# Mutating a nanobody against a MADF domain-containing protein

Target, a MADF domain-containing protein from ants (Formicidae): MFYKEDEDGNLLDDISESKELDKEIISIVRANRFLYNKNEKLYSNTQMKRLAWTTIGENLSKKKTGVEVEHRFAQLRQRFVKERKKVIQSQGRSGAGASHQIYTPQWDLYNDLMFLADTIKHRK

Starting nanobody, numbered sequentially rather than by an antibody scheme: EVQLVESGGGLVQAGESLRLSCAASGSTSGIYSMGWYRQPPGKQREGVAAIIFGVFKKYAESVKGRFAISKANAKNTVYLQMNSLRPEDTAVYYCKVEDEDGDYWGQGTQVTVSS

Structure prediction before any mutation:
């Protein structure tokens, strides 16, 4: 059984169905900086972004629409932002040396998404 | 604007290899596709290979397994490695760049394959 259900009967397929598919999406986005880096010329070009998401979807090992791919990447980015915030906040704490502990993310895709780290603004 | 500089054409024997290159310069930040078209003698220009969004490689059926496209991103340069050349590969090869503002074409380079 590859999937779990939560108490509400929702499948966990957004997380477990497509870890390999998520890695495909992440890899392609990493290669196309304008999809995530506001300093890129094409970052504000909505037509080019739509073409890129559609092209990614057509070329995944399991075909998806551009809307589905964009939405899935937004979910992955949102989770990465939450995990990255925990790491950053744990690094900024001062205190007794032995009691200071760096938060270590347990999410398999965290390191795959580290290319986003410099594009994310965190609370002070 | 994008400027294109092509090189690598020439005359070779059937079965030999050539490597074409195309370097893009100028306003290159809007480029999303780089590739190659060819025009055989007396025929319409046809697509050969392209790299789209830096990762998706597309090939004409007639060249699959023999030609390989690659890109040096730091140089905005695309390469076409042409192996096992045949007389029917004889053509003028054109670099094509697709940019958000439109398409750009190289001047073309002659490839001639003799038997």
């Amino acid at each position: 059984m590859f999937y779990k259900e939560d108490e509400d009967g929702n499948l966990l397929d957004d997380i477990s169905e497509s870890k390999e598919l998520d890695k495909e999406i992440i890899s392609i986005v990493r290669a196309n900086r304008f999809l995530y880096n506001k300093n890129e010329k094409l970052y504000s070009n909505t037509q080019m972004k739509r073409l890129a998401w559609t092209t990614i979807g057509e070329n995944l090992s399991k075909k998806k629409t551009g809307v589905e791919v964009e939405h899935r990447f937004a979910q992955l980015r949102q989770r990465f932002v939450k995990e990255r915030k925990k790491v950053i906040q744990s690094q900024g704490r001062s205190g007794a040396g032995a009691s200071h502990q760096i938060y270590t993310p347990q999410w398999d895709l965290y390191n795959d998404l580290m290319f986003l780290a410099d594009t994310i603004k965190h609370r002070k | 604007e994008v400027q294109l500089v092509e090189s690598g054409g020439g005359l070779v024997q059937a079965g030999e290899s050539l490597r074409l290159s195309c370097a893009a310069s100028g306003s290159t930040s809007g480029i999303y596709s780089m590739g190659w078209y060819r025009q055989p003698p007396g025929k319409q220009r046809e697509g050969v290979a392209a790299i789209i969004f830096g990762v998706f490689k597309k090939y004409a059926e007639s060249v699959k397994g023999r030609f390989a496209i690659s890109k040096a991103n730091a140089k905005n340069t695309v390469y076409l490695q042409m192996n096992s050349l045949r007389p029917e590969d004889t053509a003028v090869y054109y670099c094509k760049v697709e940019d958000e503002d439109g398409d750009y074409w190289g001047q073309g380079t002659q490839v001639t394959v003799s038997s």

All structures and binding outcomes here are predictions drawn from a computed model of the interface, not measurements.

## Trial 1: Y32L and G54Q

With Y32L in CDR1 and G54Q in CDR2, predicted affinity increases over the starting design. The binder's Tyr32 rests against target Met48, whereas Leu32 reaches both Met48 and Leu42. Gln54 meets target Ala31, where glycine has no lasting contact. Elsewhere, binder Val55 gains target Ile28, while hydrogen bonds from binder Lys58 to target Asn59 and from binder Glu100 to target Asn45 disappear.

The added packing may outweigh those bonds, but neither mutation can be credited alone. Both are kept, and this design becomes the reference, the best so far and the basis for further mutation.

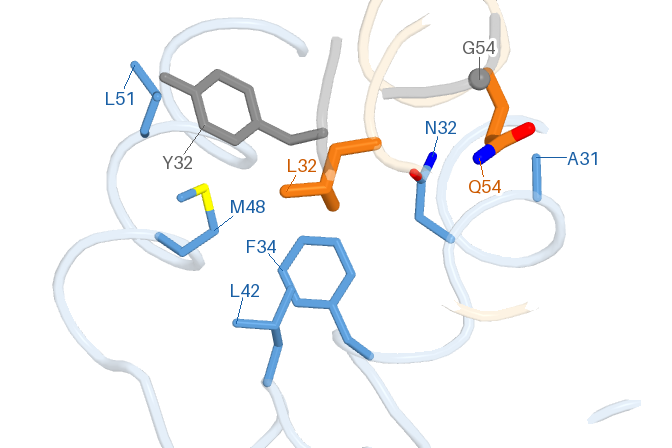
Y32L and G54Q, with old side chains in gray, new ones in orange and target residues, including Ala31, Leu42 and Met48, in blue. Each close-up shows one of several predicted models, with close polar atoms joined by dashes; the description keeps to bonds found in a majority of the models.

## Trial 2: F53Y

F53Y, in CDR2, makes the modelled interaction much weaker. In the reference, Phe53 lies among target Phe34, Met48, Leu51, Ala52 and Thr55 and forms a backbone hydrogen bond to target Asn32. With tyrosine, the nanobody cannot be placed reliably on the target. The added hydroxyl may be poorly suited to this largely nonpolar pocket, and Phe53 stays.

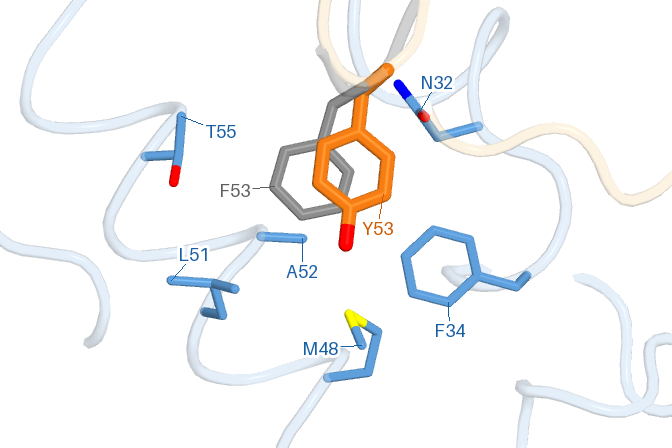
F53Y laid onto the earlier design's pose, among target Asn32, Phe34, Met48, Leu51, Ala52 and Thr55.

## Trial 3: E100W

Predicted affinity decreases with E100W, in CDR3. The binder's Glu100 lies against Lys41 and Leu42 in a target loop, and Trp100 keeps only Leu42. A flexible, negatively charged side chain plausibly suits the neighbourhood of a lysine better than a bulky neutral ring does. The reference is unchanged.

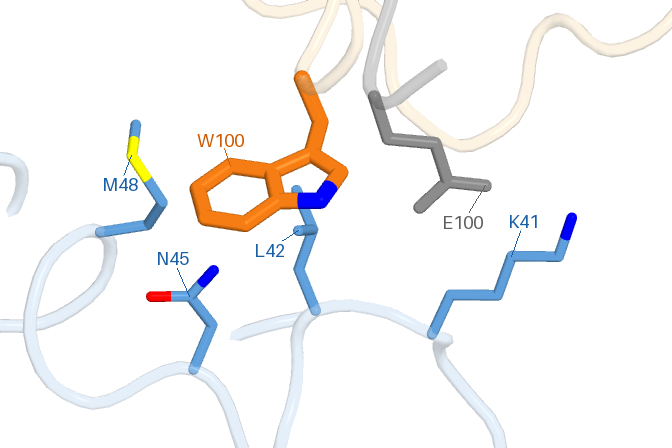
E100W beside target Lys41, Leu42, Asn45 and Met48.

## Trial 4: F53K

The mutation F53K brings a large decrease in predicted affinity. Phenylalanine fills the pocket around target Phe34, Met48 and Leu51, but the lysine variant has no dependable binding arrangement from which to read contacts. Losing the ring and bringing a charge into nonpolar surroundings are both likely costs. The mutation is dropped.

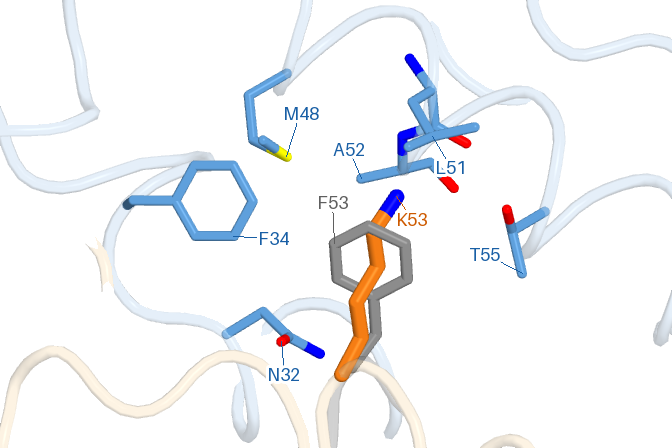
F53K superimposed on the earlier design's pose, with target residues including Phe34, Met48 and Leu51.

## Trial 5: F56W

With F56W, in CDR2, the modelled interaction gets far weaker. The binder's Phe56 covers a helical patch formed by target Ile28, Thr55, Ile56 and Asn59. Tryptophan leaves the nanobody's placement uncertain, so there are no trustworthy new contacts to compare. Its double ring may be too large for the patch, and it is not retained.

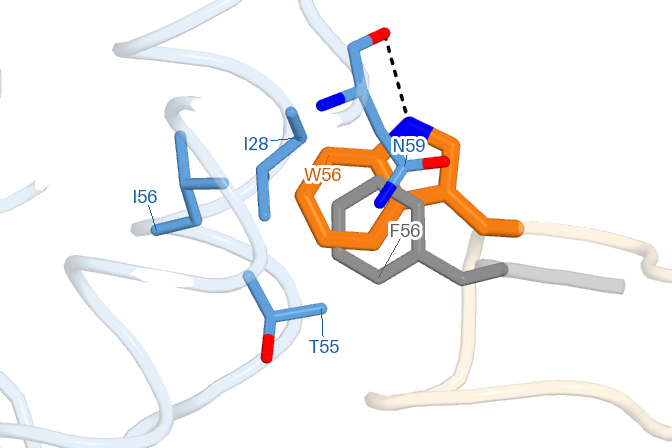
F56W with target Ile28, Thr55, Ile56 and Asn59.

## Trial 6: F56I

F56I increases predicted affinity. The binder's new Ile56 touches the same target residues as phenylalanine: Ile28, Thr55, Ile56 and Asn59. The contacts alone therefore do not explain the gain. A compact, branched hydrophobic side chain may fit the helical surface more comfortably than a flat ring. This variant becomes the reference.

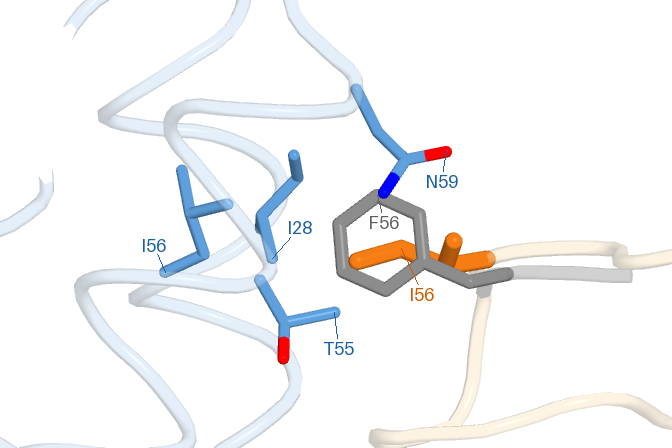
F56I beside target Ile28, Thr55, Ile56 and Asn59.

## Trial 7: E100L

The modelled interaction weakens with E100L. Where Glu100 meets target Lys41 and Leu42, Leu100 leans on target Met48 instead. The binder's Leu32 also loses a contact that it makes with target Phe34 in the current reference. As with tryptophan, a hydrophobic replacement seems a poor trade for an acidic group near the target loop, so Glu100 remains.

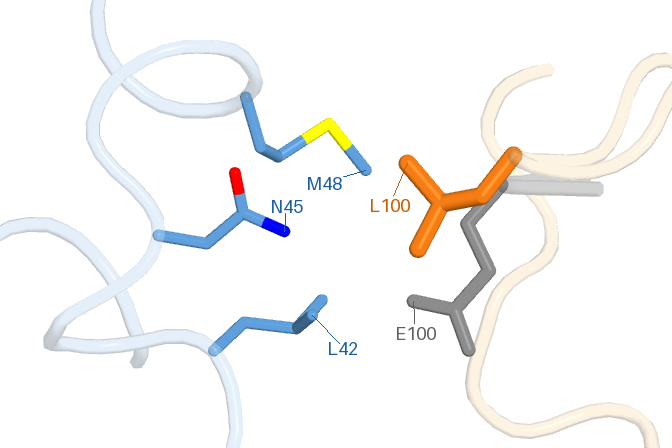
E100L near target Leu42, Asn45 and Met48, with the old binder laid onto the new pose.

## Trial 8: F53W

Introducing F53W lowers predicted affinity. Trp53 preserves the pocket contacts of Phe53 and the backbone hydrogen bond to target Asn32, and it adds a hydrogen bond to target Thr55. However, binder Leu32 loses target Phe34 and Met48, and binder Ile56 loses target Thr55. The larger ring appears to fit at its neighbours' expense, which shows why a new bond must be weighed against changes across the interface. The reference stands.

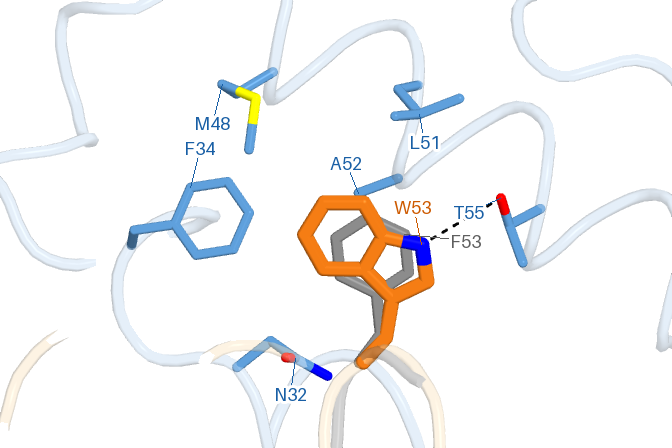
F53W among target Asn32, Phe34, Met48, Leu51, Ala52 and Thr55.

## Trial 9: I52Y

I52Y, in CDR2, gives a weaker modelled interaction. The binder's Ile52 sits against target Thr55, which Tyr52 only grazes despite its greater size. Binder Leu32 also parts from target Phe34 and Leu42, and binder Phe53 from target Met48. These losses suggest that the ring disturbs how CDR1 and CDR2 settle on the target. The mutation is discarded.

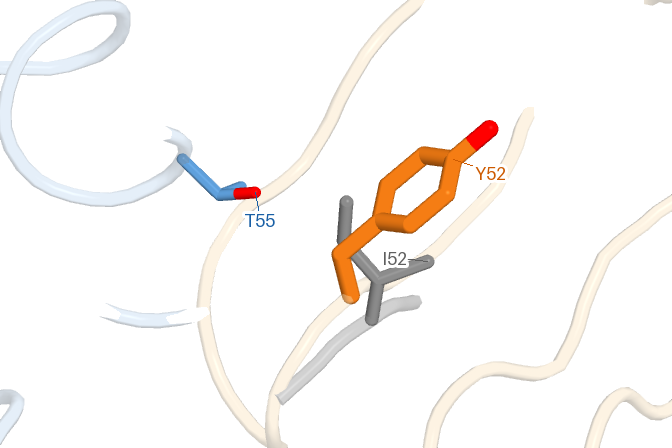
I52Y next to target Thr55.

## Trial 10: I52L

I52L gives a stronger modelled interaction. Leucine keeps isoleucine's contact with target Thr55, while binder Val55 gains target Ala31 and binder Glu100 loses target Lys41. Leucine and isoleucine are the same size but branch at different carbons, so a small change in shape may let CDR2 sit more snugly. Leu52 joins the reference.

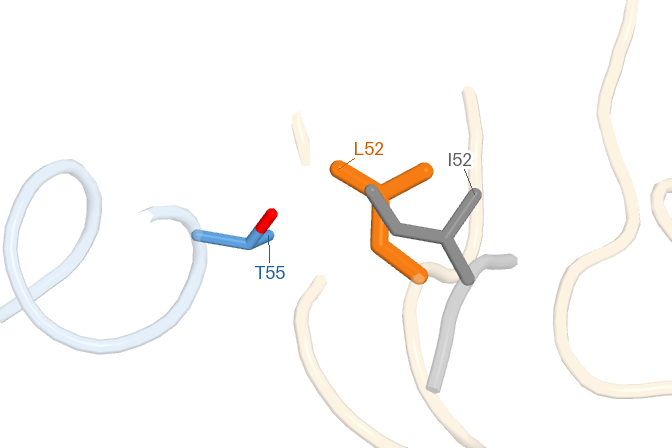
I52L next to target Thr55.

## Trial 11: L32Y

With L32Y, which restores the starting residue, predicted affinity increases. Leu32 contacts target Leu42 and Met48, whereas Tyr32 contacts Met48 and Leu51. The binder's Glu100 gives up target Leu42 and regains its hydrogen bond to target Asn45. The ring's broad face against the helix and the recovered bond may both contribute.

Tyr32 is carried forward in the new reference. The result hints that G54Q drives the gain in trial 1, although positions 52 and 56 now differ and could alter the preference at 32.

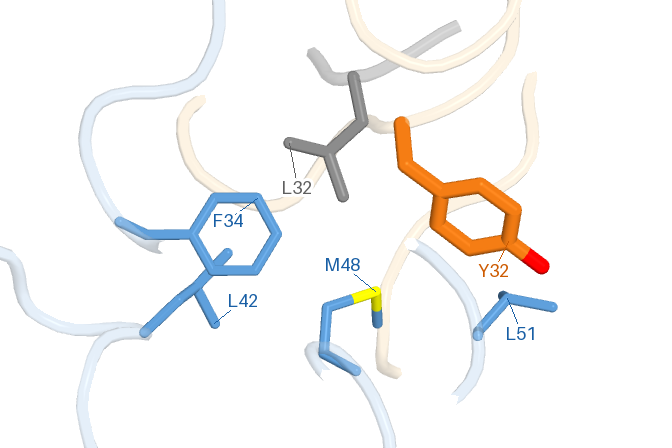
L32Y with target Phe34, Leu42, Met48 and Leu51.

## Trial 12: F53H

Predicted affinity falls sharply with F53H. In this reference, Phe53 fills its usual pocket and both touches target Asn32 and forms a backbone hydrogen bond to it. The histidine variant yields no convincing bound structure. Its ring is smaller and more polar, so aromatic character alone is apparently not enough. Phe53 is kept.

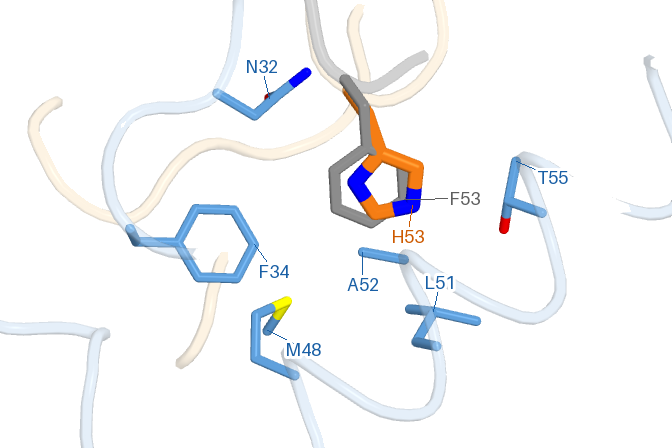
F53H laid onto the earlier design's pose, with target residues including Asn32, Phe34 and Leu51.

## Trial 13: F53W and E100H

Together, F53W and E100H weaken the modelled interaction. Trp53 again retains phenylalanine's contacts and adds a hydrogen bond to target Thr55. His100 touches target Met48, replacing glutamate's hydrogen bond to target Asn45. Binder Val55 loses target Ala31, and the binder's Ile56 separates from the target's Ile56.

The loss of neighbouring contacts echoes F53W alone in trial 8, but the share due to histidine cannot be separated. Neither mutation is adopted.

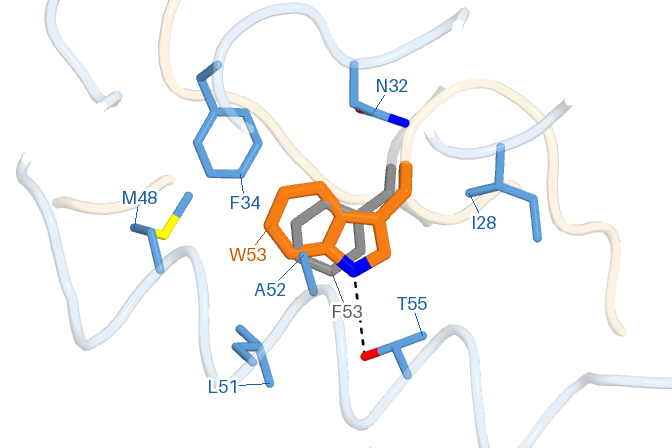
F53W with target residues including Ile28, Asn32, Phe34, Met48 and Thr55.

## Trial 14: S29H and I56V

Combining S29H in CDR1 with I56V greatly decreases predicted affinity. Ser29 only brushes target Lys41 and Leu42, and His29 has no persistent contact. Binder Val56 still reaches target Ile28 and Asn59 but loses target Thr55 and Ile56. Valine, one carbon smaller than isoleucine, may be too short to span the patch, though a cost from His29 cannot be excluded. Both mutations are set aside.

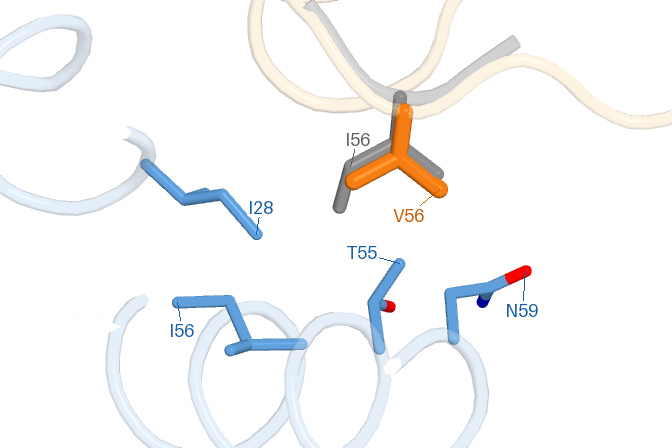
I56V beside target Ile28, Thr55, Ile56 and Asn59.

## Trial 15: V55P

The modelled interaction becomes much weaker with V55P, in CDR2. Val55 nestles against target Ile28 and Ala31, while the proline variant cannot be positioned with confidence. Proline restricts the backbone and removes an amide hydrogen, so it may distort the loop that also carries binder Phe53 and Ile56. Val55 stays.

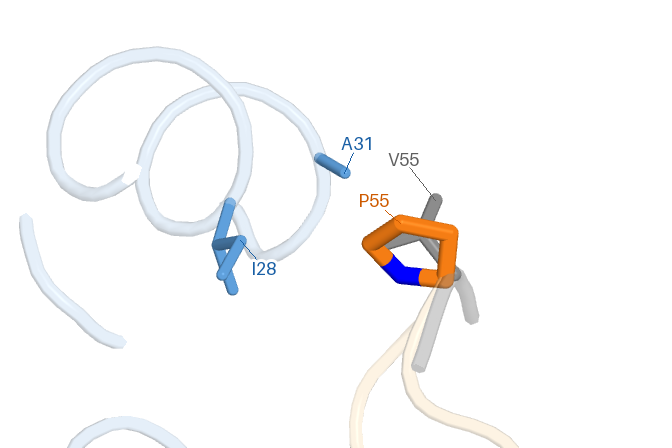
V55P near target Ile28 and Ala31.

## Trial 16: S29R and I56Y

The pair S29R and I56Y produces a large drop in predicted affinity. Arg29, like serine, only skims target Lys41 and Leu42. Tyr56 keeps isoleucine's partners and adds a hydrogen bond to the backbone of target Ile56. Binder Glu100 gains target Leu42, while binder Val55 loses target Ala31.

These modest changes do not explain so large a drop. Crowding by tyrosine and repulsion between Arg29 and target Lys41 are both possible, and the trial cannot distinguish them. The reference is retained.

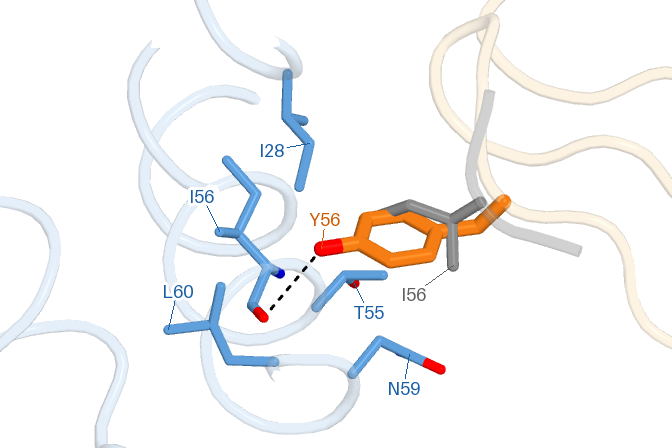
I56Y with target Ile28, Thr55, Ile56, Asn59 and Leu60.

## Trial 17: F53Y

Made on the current reference, F53Y decreases predicted affinity. Unlike in trial 2, the variant has an interpretable structure. Tyr53 keeps phenylalanine's interactions with target Asn32, Phe34, Ala52 and Thr55 and adds a hydrogen bond to the Ala52 backbone, but it loses Met48 and Leu51. Binder Glu100 picks up target Met48, and binder Ile56 loses target Thr55. Satisfying the hydroxyl may draw the ring away from its hydrophobic partners. Phe53 remains.

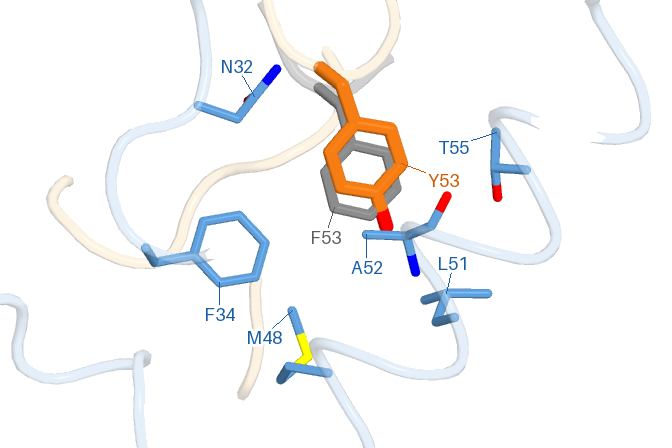
F53Y among target Asn32, Phe34, Met48, Leu51, Ala52 and Thr55.

## Trial 18: Y32M

Y32M weakens the modelled interaction. Met32 keeps tyrosine's contact with target Met48 but exchanges Leu51 for Leu42. Binder Glu100 also gains target Leu42 and loses its hydrogen bond to target Asn45. This resembles the arrangement with Leu32, supporting the inference that tyrosine suits this design better than a nonaromatic hydrophobic residue. Tyr32 is kept.

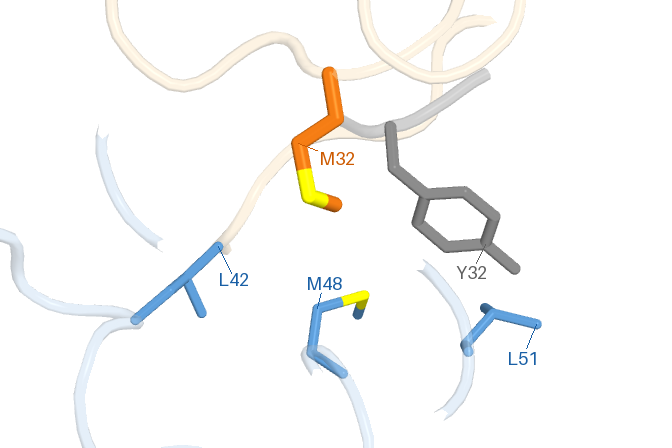
Y32M beside target Leu42, Met48 and Leu51.

## The design with I52L, G54Q and F56I

The best design overall is the reference established in trial 11: EVQLVESGGGLVQAGESLRLSCAASGSTSGIYSMGWYRQPPGKQREGVAAILFQVIKKYAESVKGRFAISKANAKNTVYLQMNSLRPEDTAVYYCKVEDEDGDYWGQGTQVTVSS

It differs from the start by I52L, G54Q and F56I, all in CDR2. Its predicted affinity is much higher than that of the starting nanobody, and its interface is modelled with confidence.

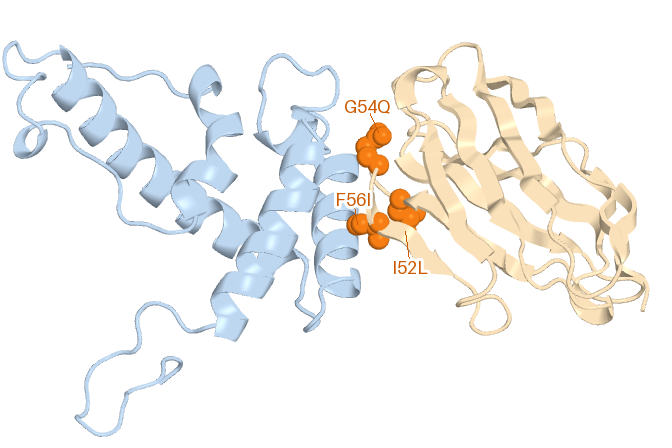
The whole final complex, with the target in pale blue, the binder in pale orange and side chains that differ from the start as orange spheres.

## What this target wants from a binder

The predictions favor a closely fitted, mostly hydrophobic CDR2 against the target's helices. At its centre, binder Phe53 occupies the pocket of target Phe34, Met48, Leu51, Ala52 and Thr55, with a backbone hydrogen bond to Asn32. Every larger, more polar or charged replacement tried there lowers predicted affinity.

Around that anchor, the models prefer leucine at binder position 52 against target Thr55, valine at 55 against target Ile28 and Ala31, and isoleucine at 56 across target Ile28, Thr55, Ile56 and Asn59. Binder Gln54 adds a contact with target Ala31, though its separate contribution is untested. On the flank, they favor binder Tyr32 against target Met48 and Leu51, and an acidic Glu100 that can hydrogen-bond to target Asn45.

The predictions argue against bulky rings at binder positions 52 and 56, proline at 55 and hydrophobic residues at 100. They also argue against gaining a hydrogen bond at the cost of the surrounding packing.